User: What surface of the target, a Uma2 family endonuclease from Rubrobacter, does this minibinder cover?

Target: MLPAEVTKHRFTVEEYHKMGEAGVFGEDDRVELVDGEIVEMTPIGWRHVEAVDRIARLLWGWGEDRHRVSVQNPLVLHEYGEHQPDLMLFSEGFSRLSRLPEASDVLLVVEVADSSLSYDRAVKLPRYAAAGIPEVWIVDLTGSEGALELYAHPQAGRYLVSRRYGPGDPVVSVTVEGLSLPVDEVLP

Starting binder: SRLERELKYAKKELKITEKEIKEYEKNKDKYSKDDYNWRLRYLYGDKPYLVRLLKEVKKELKEEKQ

Computed backbone of the complex, before any changes:
Amino acid sequence: MLPAEVTKHRFTVEEYHKMGEAGVFGEDDRVELVDGEIVEMTPIGWRHVEAVDRIARLLWGWGEDRHRVSVQNPLVLHEYGEHQPDLMLFSEGFSRLSRLPEASDVLLVVEVADSSLSYDRAVKLPRYAAAGIPEVWIVDLTGSEGALELYAHPQAGRYLVSRRYGPGDPVVSVTVEGLSLPVDEVLP
Amino acid sequence: SRLERELKYAKKELKITEKEIKEYEKNKDKYSKDDYNWRLRYLYGDKPYLVRLLKEVKKELKEEKQ
């Protein structure tokens, strides 16, 4: 803990990108920029990888040419924030060729959590809400059965709607018309 | 079939992604360094998942025919 008379520098996204261009972060470094601080993500295991691959396939099958999907790529939330969500579903017609995505281009963020559940709920989720991401799914791989938490309708840094789904349930998007996935196919 | 649709999609998207990577690399000077690097990062980030999808769908189609 730094003394009160010492202030940590808050990195902007622009400064963070310059560090990446300069080779500060290796290919195996999993980092995010959280309110100006560079955070290293915890290592991921096989269940996390499998869940991400399953969800990606389901979302690609649903969205096809209308809604593109991106996997483990950066999302700029504000001047001091850039996360790397496990999956993003983009608004209809968004093209990664036109520009880097911003929060307004995203319909859904999916985070898969095994060792990161507390961090995702307490740190990442409020920041997605503050950025106006319409809906977030947190896939909870803790415990024996797994579950999916849905958060929607962001207001004042919180989500007004929250729901929990388990094995046997479909998850039904609150904000994306026609999007429903079987939770059994999501969980590894 | 759904598997045949997934196969068609995976092949199409992978081909498009690879072509876009080549176009950005050829046209490096048309973009700012930051814009160029992050656009390519997105394309290289998506490619391995498309490769895995293609492999999985091909395997499932082969198994379905047996």
């Amino acid at each position: 803990m730094l003394p009160a008379e010492v202030t940590k520098h808050r990195f902007t996204v622009e400064e963070y990108h310059k560090m990446g261009e300069a080779g500060v972060f290796g290919e195996d470094d999993r980092v995010e920029l959280v309110d100006g601080e560079i955070v290293e993500m915890t290592p991921i295991g096989w269940r996390h990888v499998e869940a991400v691959d399953r969800i990606a396939r389901l979302l690609w099958g649903w969205g096809e040419d209308r809604h593109r999907v991106s996997v483990q790529n950066p999302l700029v939330l504000h001047e001091y924030g850039e996360h790397q969500p496990d999956l993003m579903l983009f608004s209809e017609g968004f093209s990664r060729l036109s520009r880097l995505p911003e929060a307004s281009d995203v319909l859904l963020v999916v985070e898969v959590a095994d060792s990161s559940l507390s961090y995702d709920r307490a740190v990442k989720l409020p920041r997605y809400a503050a950025a106006g991401i319409p809906e977030v799914w947190i896939v909870d791989l803790t415990g024996s059965e797994g579950a999916l938490e849905l958060y929607a309708h962001p207001q004042a840094g919180r989500y007004l709607v929250s729901r929990r789904y388990g094995p046997g349930d479909p998850v039904v998007s609150v904000t994306v018309e026609g999007l429903s996935l079987p939770v059994d196919e999501v969980l590894p | 079939s759904r598997l045949e649709r997934e196969l068609k999609y995976a092949k199409k998207e992978l081909k498009i992604t690879e072509k876009e990577i080549k176009e950005y690399e050829k046209n490096k000077d048309k973009y700012s360094k930051d814009d160029y690097n992050w656009r390519l990062r997105y394309l290289y980030g998506d490619k391995p998942y498309l490769v895995r999808l293609l492999k999985e769908v091909k395997k499932e189609l082969k198994e379905e025919k047996q």

Model: Its two helices lie across a target helix bearing D53, R57 and W60, a strand around V71, and loops containing N73, P74 and R96, reaching as far as the target's H17 and E21. All structures and binding outcomes here are computed, not measured. Each step is compared with the baseline, the best design so far.

User: What do E6W and D46N do?

Model: Binder E6 pairs with target R57, while binder D46 pairs with target R96 and hydrogen-bonds to S70, N73 and the V71 backbone. Predicted binding is reduced, and the binder has no reliable placement. Losing either negative charge could be responsible.

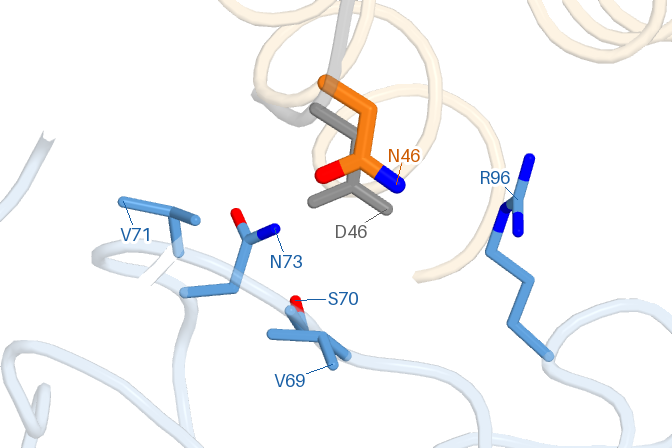
D46N, laid onto the earlier pose, has its old side chain in gray and new one in orange, with target V71, N73 and R96 among the blue residues. Throughout, dashed lines are the polar contacts of just the one model drawn; a bond that most other predictions lack is treated as absent in the text.

User: And D46F with L53E?

Model: Binder D46 holds that polar network, and L53 rests against target R57 and W60. Predicted binding is greatly reduced. No dependable pose emerges, but a ring in a polar site and a charge against tryptophan both seem poor matches.

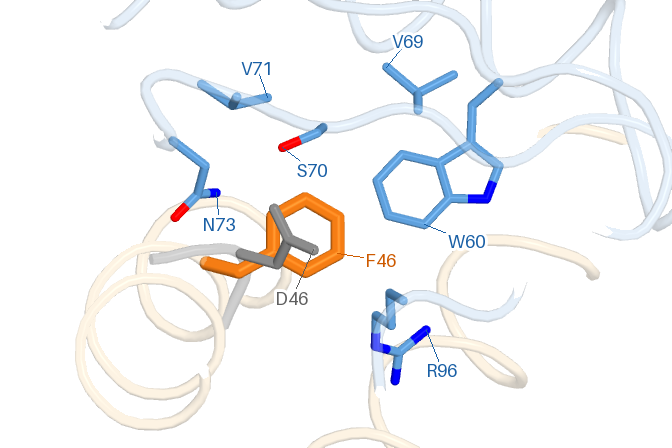
D46F is shown with target S70, N73 and R96.

User: What about E6D and D46V?

Model: These replace the same acids that pair with target R57 and R96. The result is reduced predicted binding, with uncertain contacts. Valine cannot reproduce aspartate's side-chain hydrogen bonds, though the shorter acid at position 6 may also contribute.

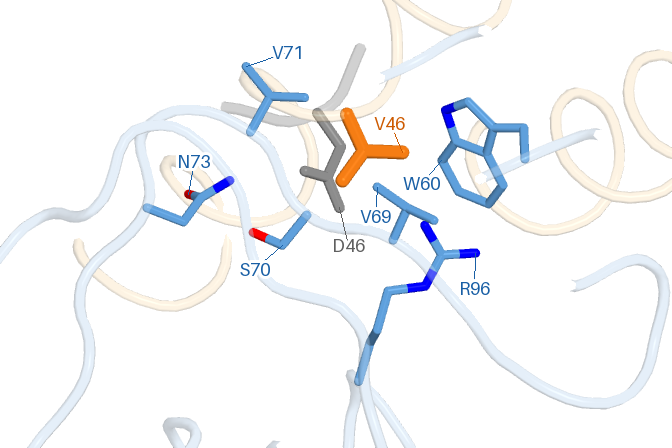
D46V appears beside target S70, V71, N73 and R96.

User: How do E6I and E20P fare?

Model: Binder E6 bridges to target R57, and binder E20 bridges to target R96 while touching L97. Predicted binding is reduced and the pose is unresolved. Both charges disappear, and proline may disrupt the first helix.

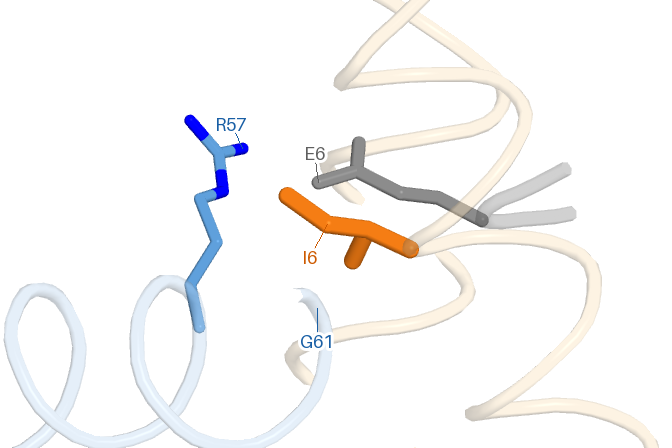
E6I is drawn with target R57 and G61.

User: Suppose the mutations are E13K and K33R?

Model: Binder E13 pairs with target R68 near the like-charged D65, and binder K33 leans on target E21. This step reduces predicted binding. The geometry is unclear, but lysine might lose more by facing R68 than it gains near D65.

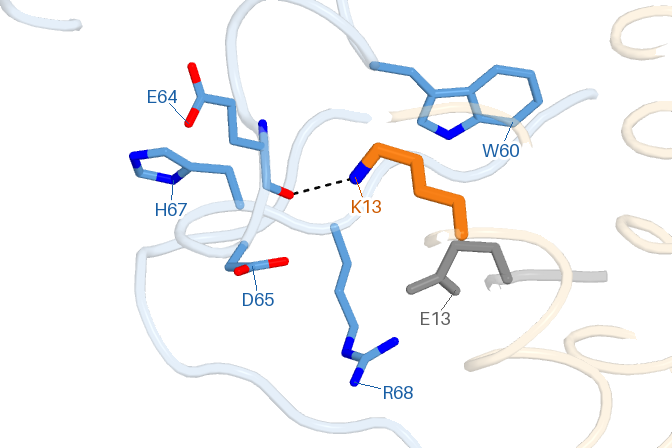
E13K is shown with target E64, D65 and R68.

User: What happens with E20D and Y42M?

Model: Binder E20 meets target R96 and L97, while binder Y42 nestles among target N73, P74, L100 and their neighbors. Predicted binding is reduced, without a trustworthy pose. Methionine may fill the ring's space poorly, and aspartate has less reach than glutamate.

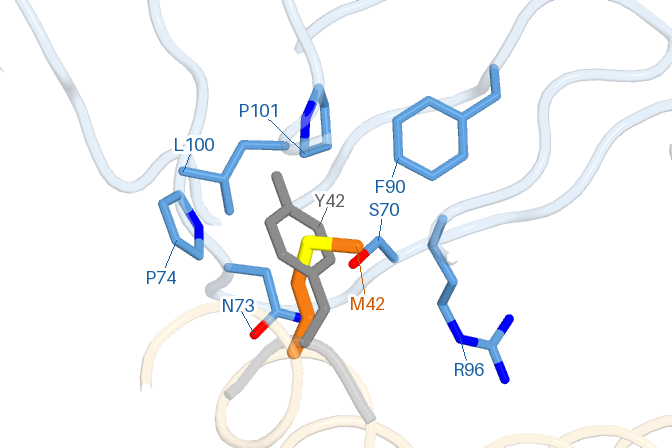
Y42M appears among target N73, P74, R96 and L100.

User: And R41L with R52Q?

Model: Binder R41 touches target P74 and hydrogen-bonds to Q84; binder R52 forms a salt bridge with target D53. There is a large reduction in predicted binding. New contacts cannot be assigned, though losing either arginine's polar interactions is a plausible cause.

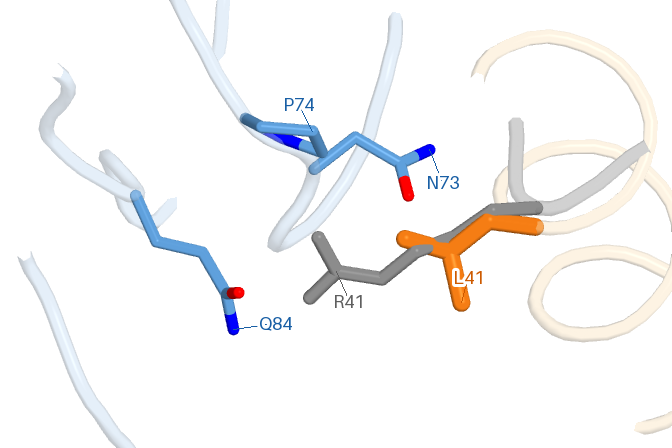
R41L is laid onto the earlier pose beside target N73, P74 and Q84.

User: What of K12R and R52H?

Model: Binder K12 and R52 pair with target D65 and D53, respectively. Predicted binding is reduced, leaving the placement uncertain. Short, mostly neutral histidine is the likelier cause, but the mutations are not separated.

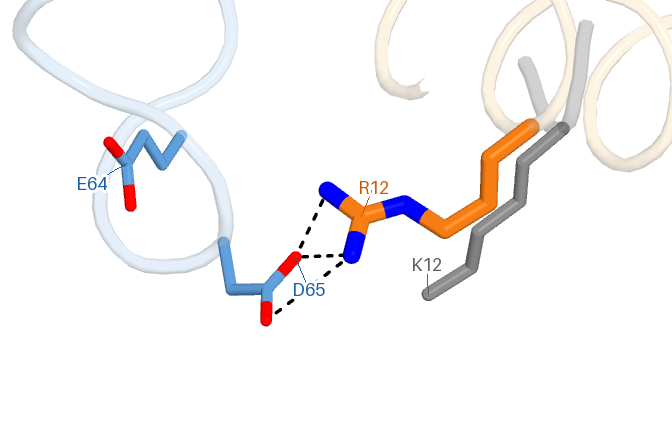
K12R is drawn with target E64 and D65.

User: How about L3W and E13D?

Model: Binder L3 only grazes target R57, and binder E13 pairs with target R68. Predicted binding is sharply reduced. With no reliable pose, the contacts cannot explain so large a loss.

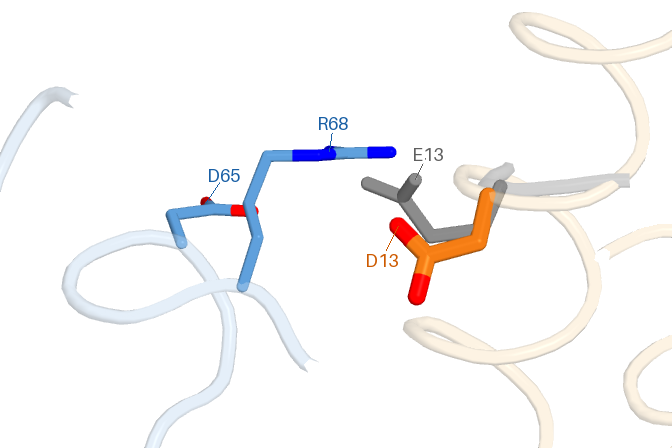
E13D is laid onto the earlier pose near target D65 and R68.

User: What follows from T17A and E60Q?

Model: Binder T17 hydrogen-bonds to target R96, and binder E60 pairs with target R57. Together they reduce predicted binding. The new arrangement is unclear, but the missing hydroxyl or charge could account for it.

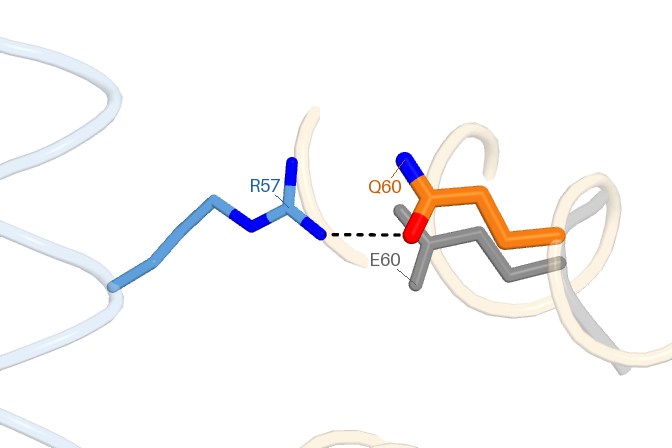
E60Q is shown beside target R57.

User: And L3K with E56H?

Model: Binder L3 brushes target R57, while binder E56 sits near another acid, target D53. Predicted binding is reduced, with no settled pose. Any relief of repulsion at D53 may be outweighed by placing lysine near R57.

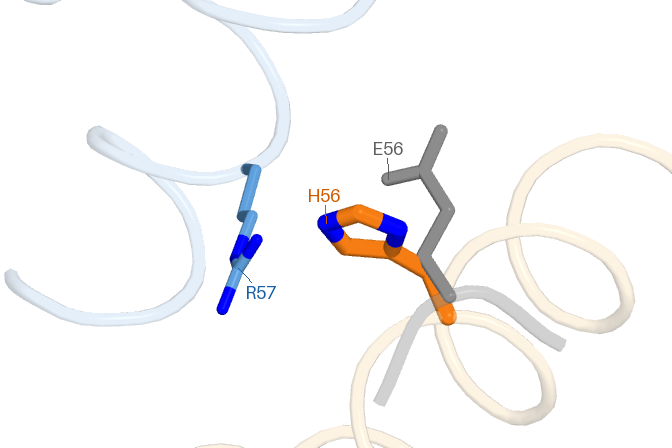
E56H appears with target R57.

User: What do E20Q and Y49F do?

Model: Binder E20 pairs with target R96. Binder Y49 lies against target D53, W60 and V71 and hydrogen-bonds to Q72. These mutations reduce predicted binding and leave the contacts uncertain. Both roughly preserve shape, suggesting that the charge, the hydroxyl or both matter.

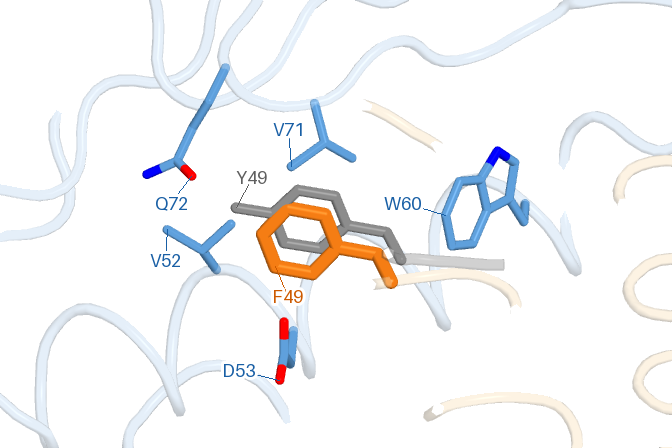
Y49F is drawn with target D53, W60, V71 and Q72.

User: What about A10I and Y31W?

Model: Neither binder A10, in the first helix, nor Y31, in the connecting loop, steadily touches the target. Predicted binding is greatly improved, and both mutations enter the baseline.

Binder W31 now rests on target S98, and I10 lightly touches target R57 and W60. Elsewhere, binder R2 and E20 gain salt bridges to target E185 and R68, while binder T17 and D34 lose hydrogen bonds. The larger side chains may extend the interface and adjust its seating, though neither can be credited alone.

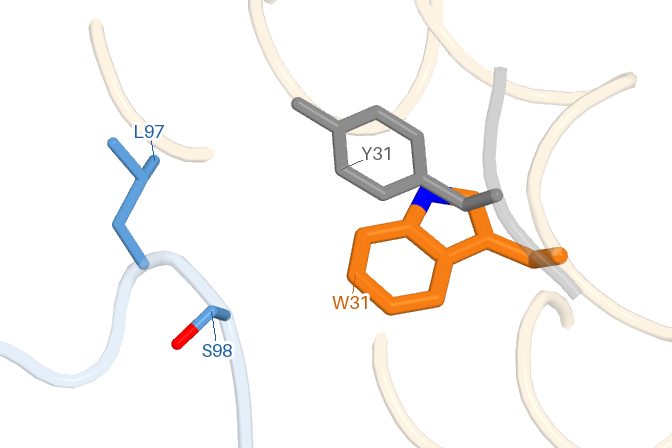
Y31W is shown with target L97 and S98.

User: From there, how do Y9A and E13D fare?

Model: Binder Y9 touches target W60 and E64; binder E13 touches target W60 and pairs with R68. Predicted binding is essentially unchanged, so the baseline stays.

Binder A9 still reaches W60, and D13 keeps the salt bridge while adding a hydrogen bond to W60, perhaps offsetting the lost ring. The earlier loss with E13D may therefore reflect L3W or the different background.

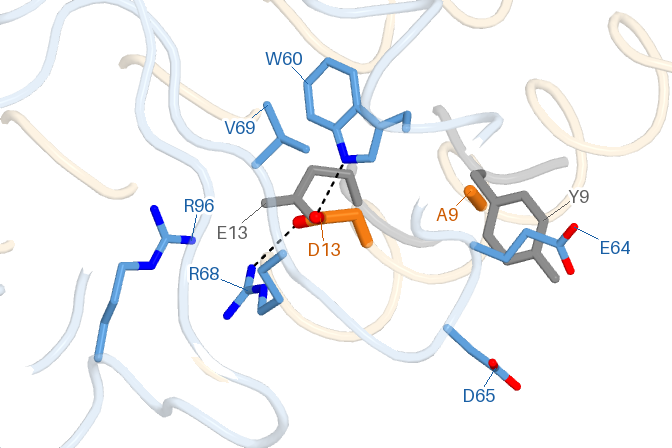
Y9A and E13D appear with target W60, E64 and R68.

User: And Y49L with R52A?

Model: In this baseline, binder Y49 hydrogen-bonds to target D53 and lies against W60 and V71, while binder R52 pairs with D53. Predicted binding is strongly reduced. Leucine keeps the packing, but alanine makes no steady contact. Removing both polar partners of D53 probably explains the cost.

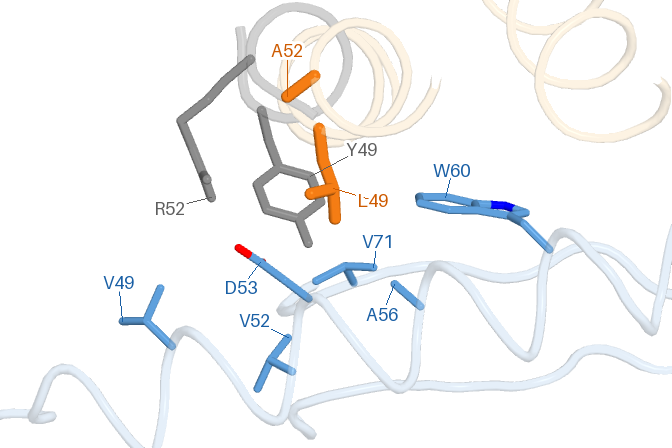
Y49L and R52A are drawn with target D53, W60 and V71.

User: What happens with I16L and W38H?

Model: Binder I16 skims target R68. Binder W38 sits against target Y16, H17 and G20, hydrogen-bonding to H17 and E82. This step greatly reduces predicted binding.

Binder L16 rests on R68, while H38 retains target H17 and touches L100 but loses Y16, G20 and E82. The smaller ring likely covers this patch too poorly, although its effect is not isolated.

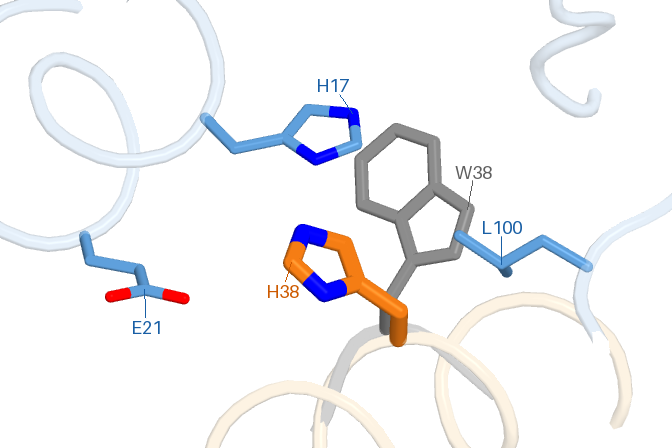
W38H is shown with target H17, E21 and L100, with the old binder laid onto the new pose.

User: How about D34G and G45K?

Model: Both lie in the binder's second helix, where D34 touches target K18 and G45 has no steady partner. Predicted binding is improved, and both mutations join the baseline.

The binder's G34 backbone hydrogen-bonds to target E21, and K45 just reaches target Q72 and Q84. Binder R41 also gains a hydrogen bond to the target's D29 backbone. Removing an acid near E21 may ease repulsion, but either mutation could supply the gain.

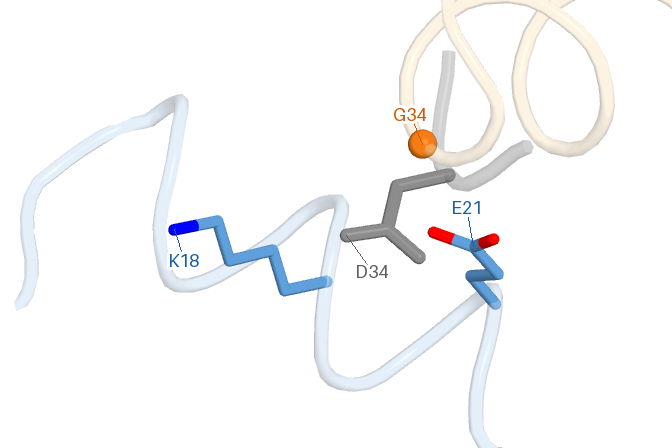
D34G appears beside target K18 and E21.

User: Which design is best overall, and what does this target want?

Model: The best carries A10I, Y31W, D34G and G45K, with a confidently modelled interface and predicted binding greatly improved over the start.

Final binder: SRLERELKYIKKELKITEKEIKEYEKNKDKWSKGDYNWRLRYLYKDKPYLVRLLKEVKKELKEEKQ

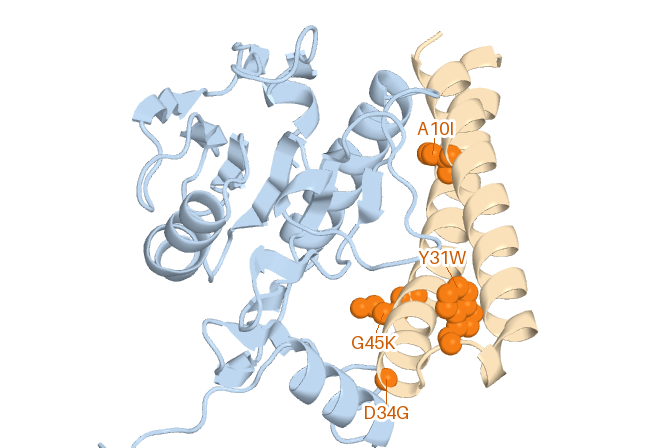
The final complex shows the target in pale blue and the binder in pale orange, with side chains that differ from the start as orange spheres.

Model: The predictions favor large aromatics along the binder's second helix: W38 against target H17, Y42 against target P74, and Y49 against target W60 and V71. Nonpolar binder residues I10, L50 and L53 also cover W60.

Around this core, they favor matched charges: binder acids E6 and E60 for target R57, acids at 13, 20 and 46 for target R68 and R96, and binder R52 for target D53. Binder R41 supplies hydrogen bonds to a target loop's backbone.

Because the mutations come in pairs, individual preferences remain inferences. Still, the predictions favor avoiding proline within the first helix, neutral replacements for D46, smaller side chains at 38 and 42, and removal of the polar groups that face target D53.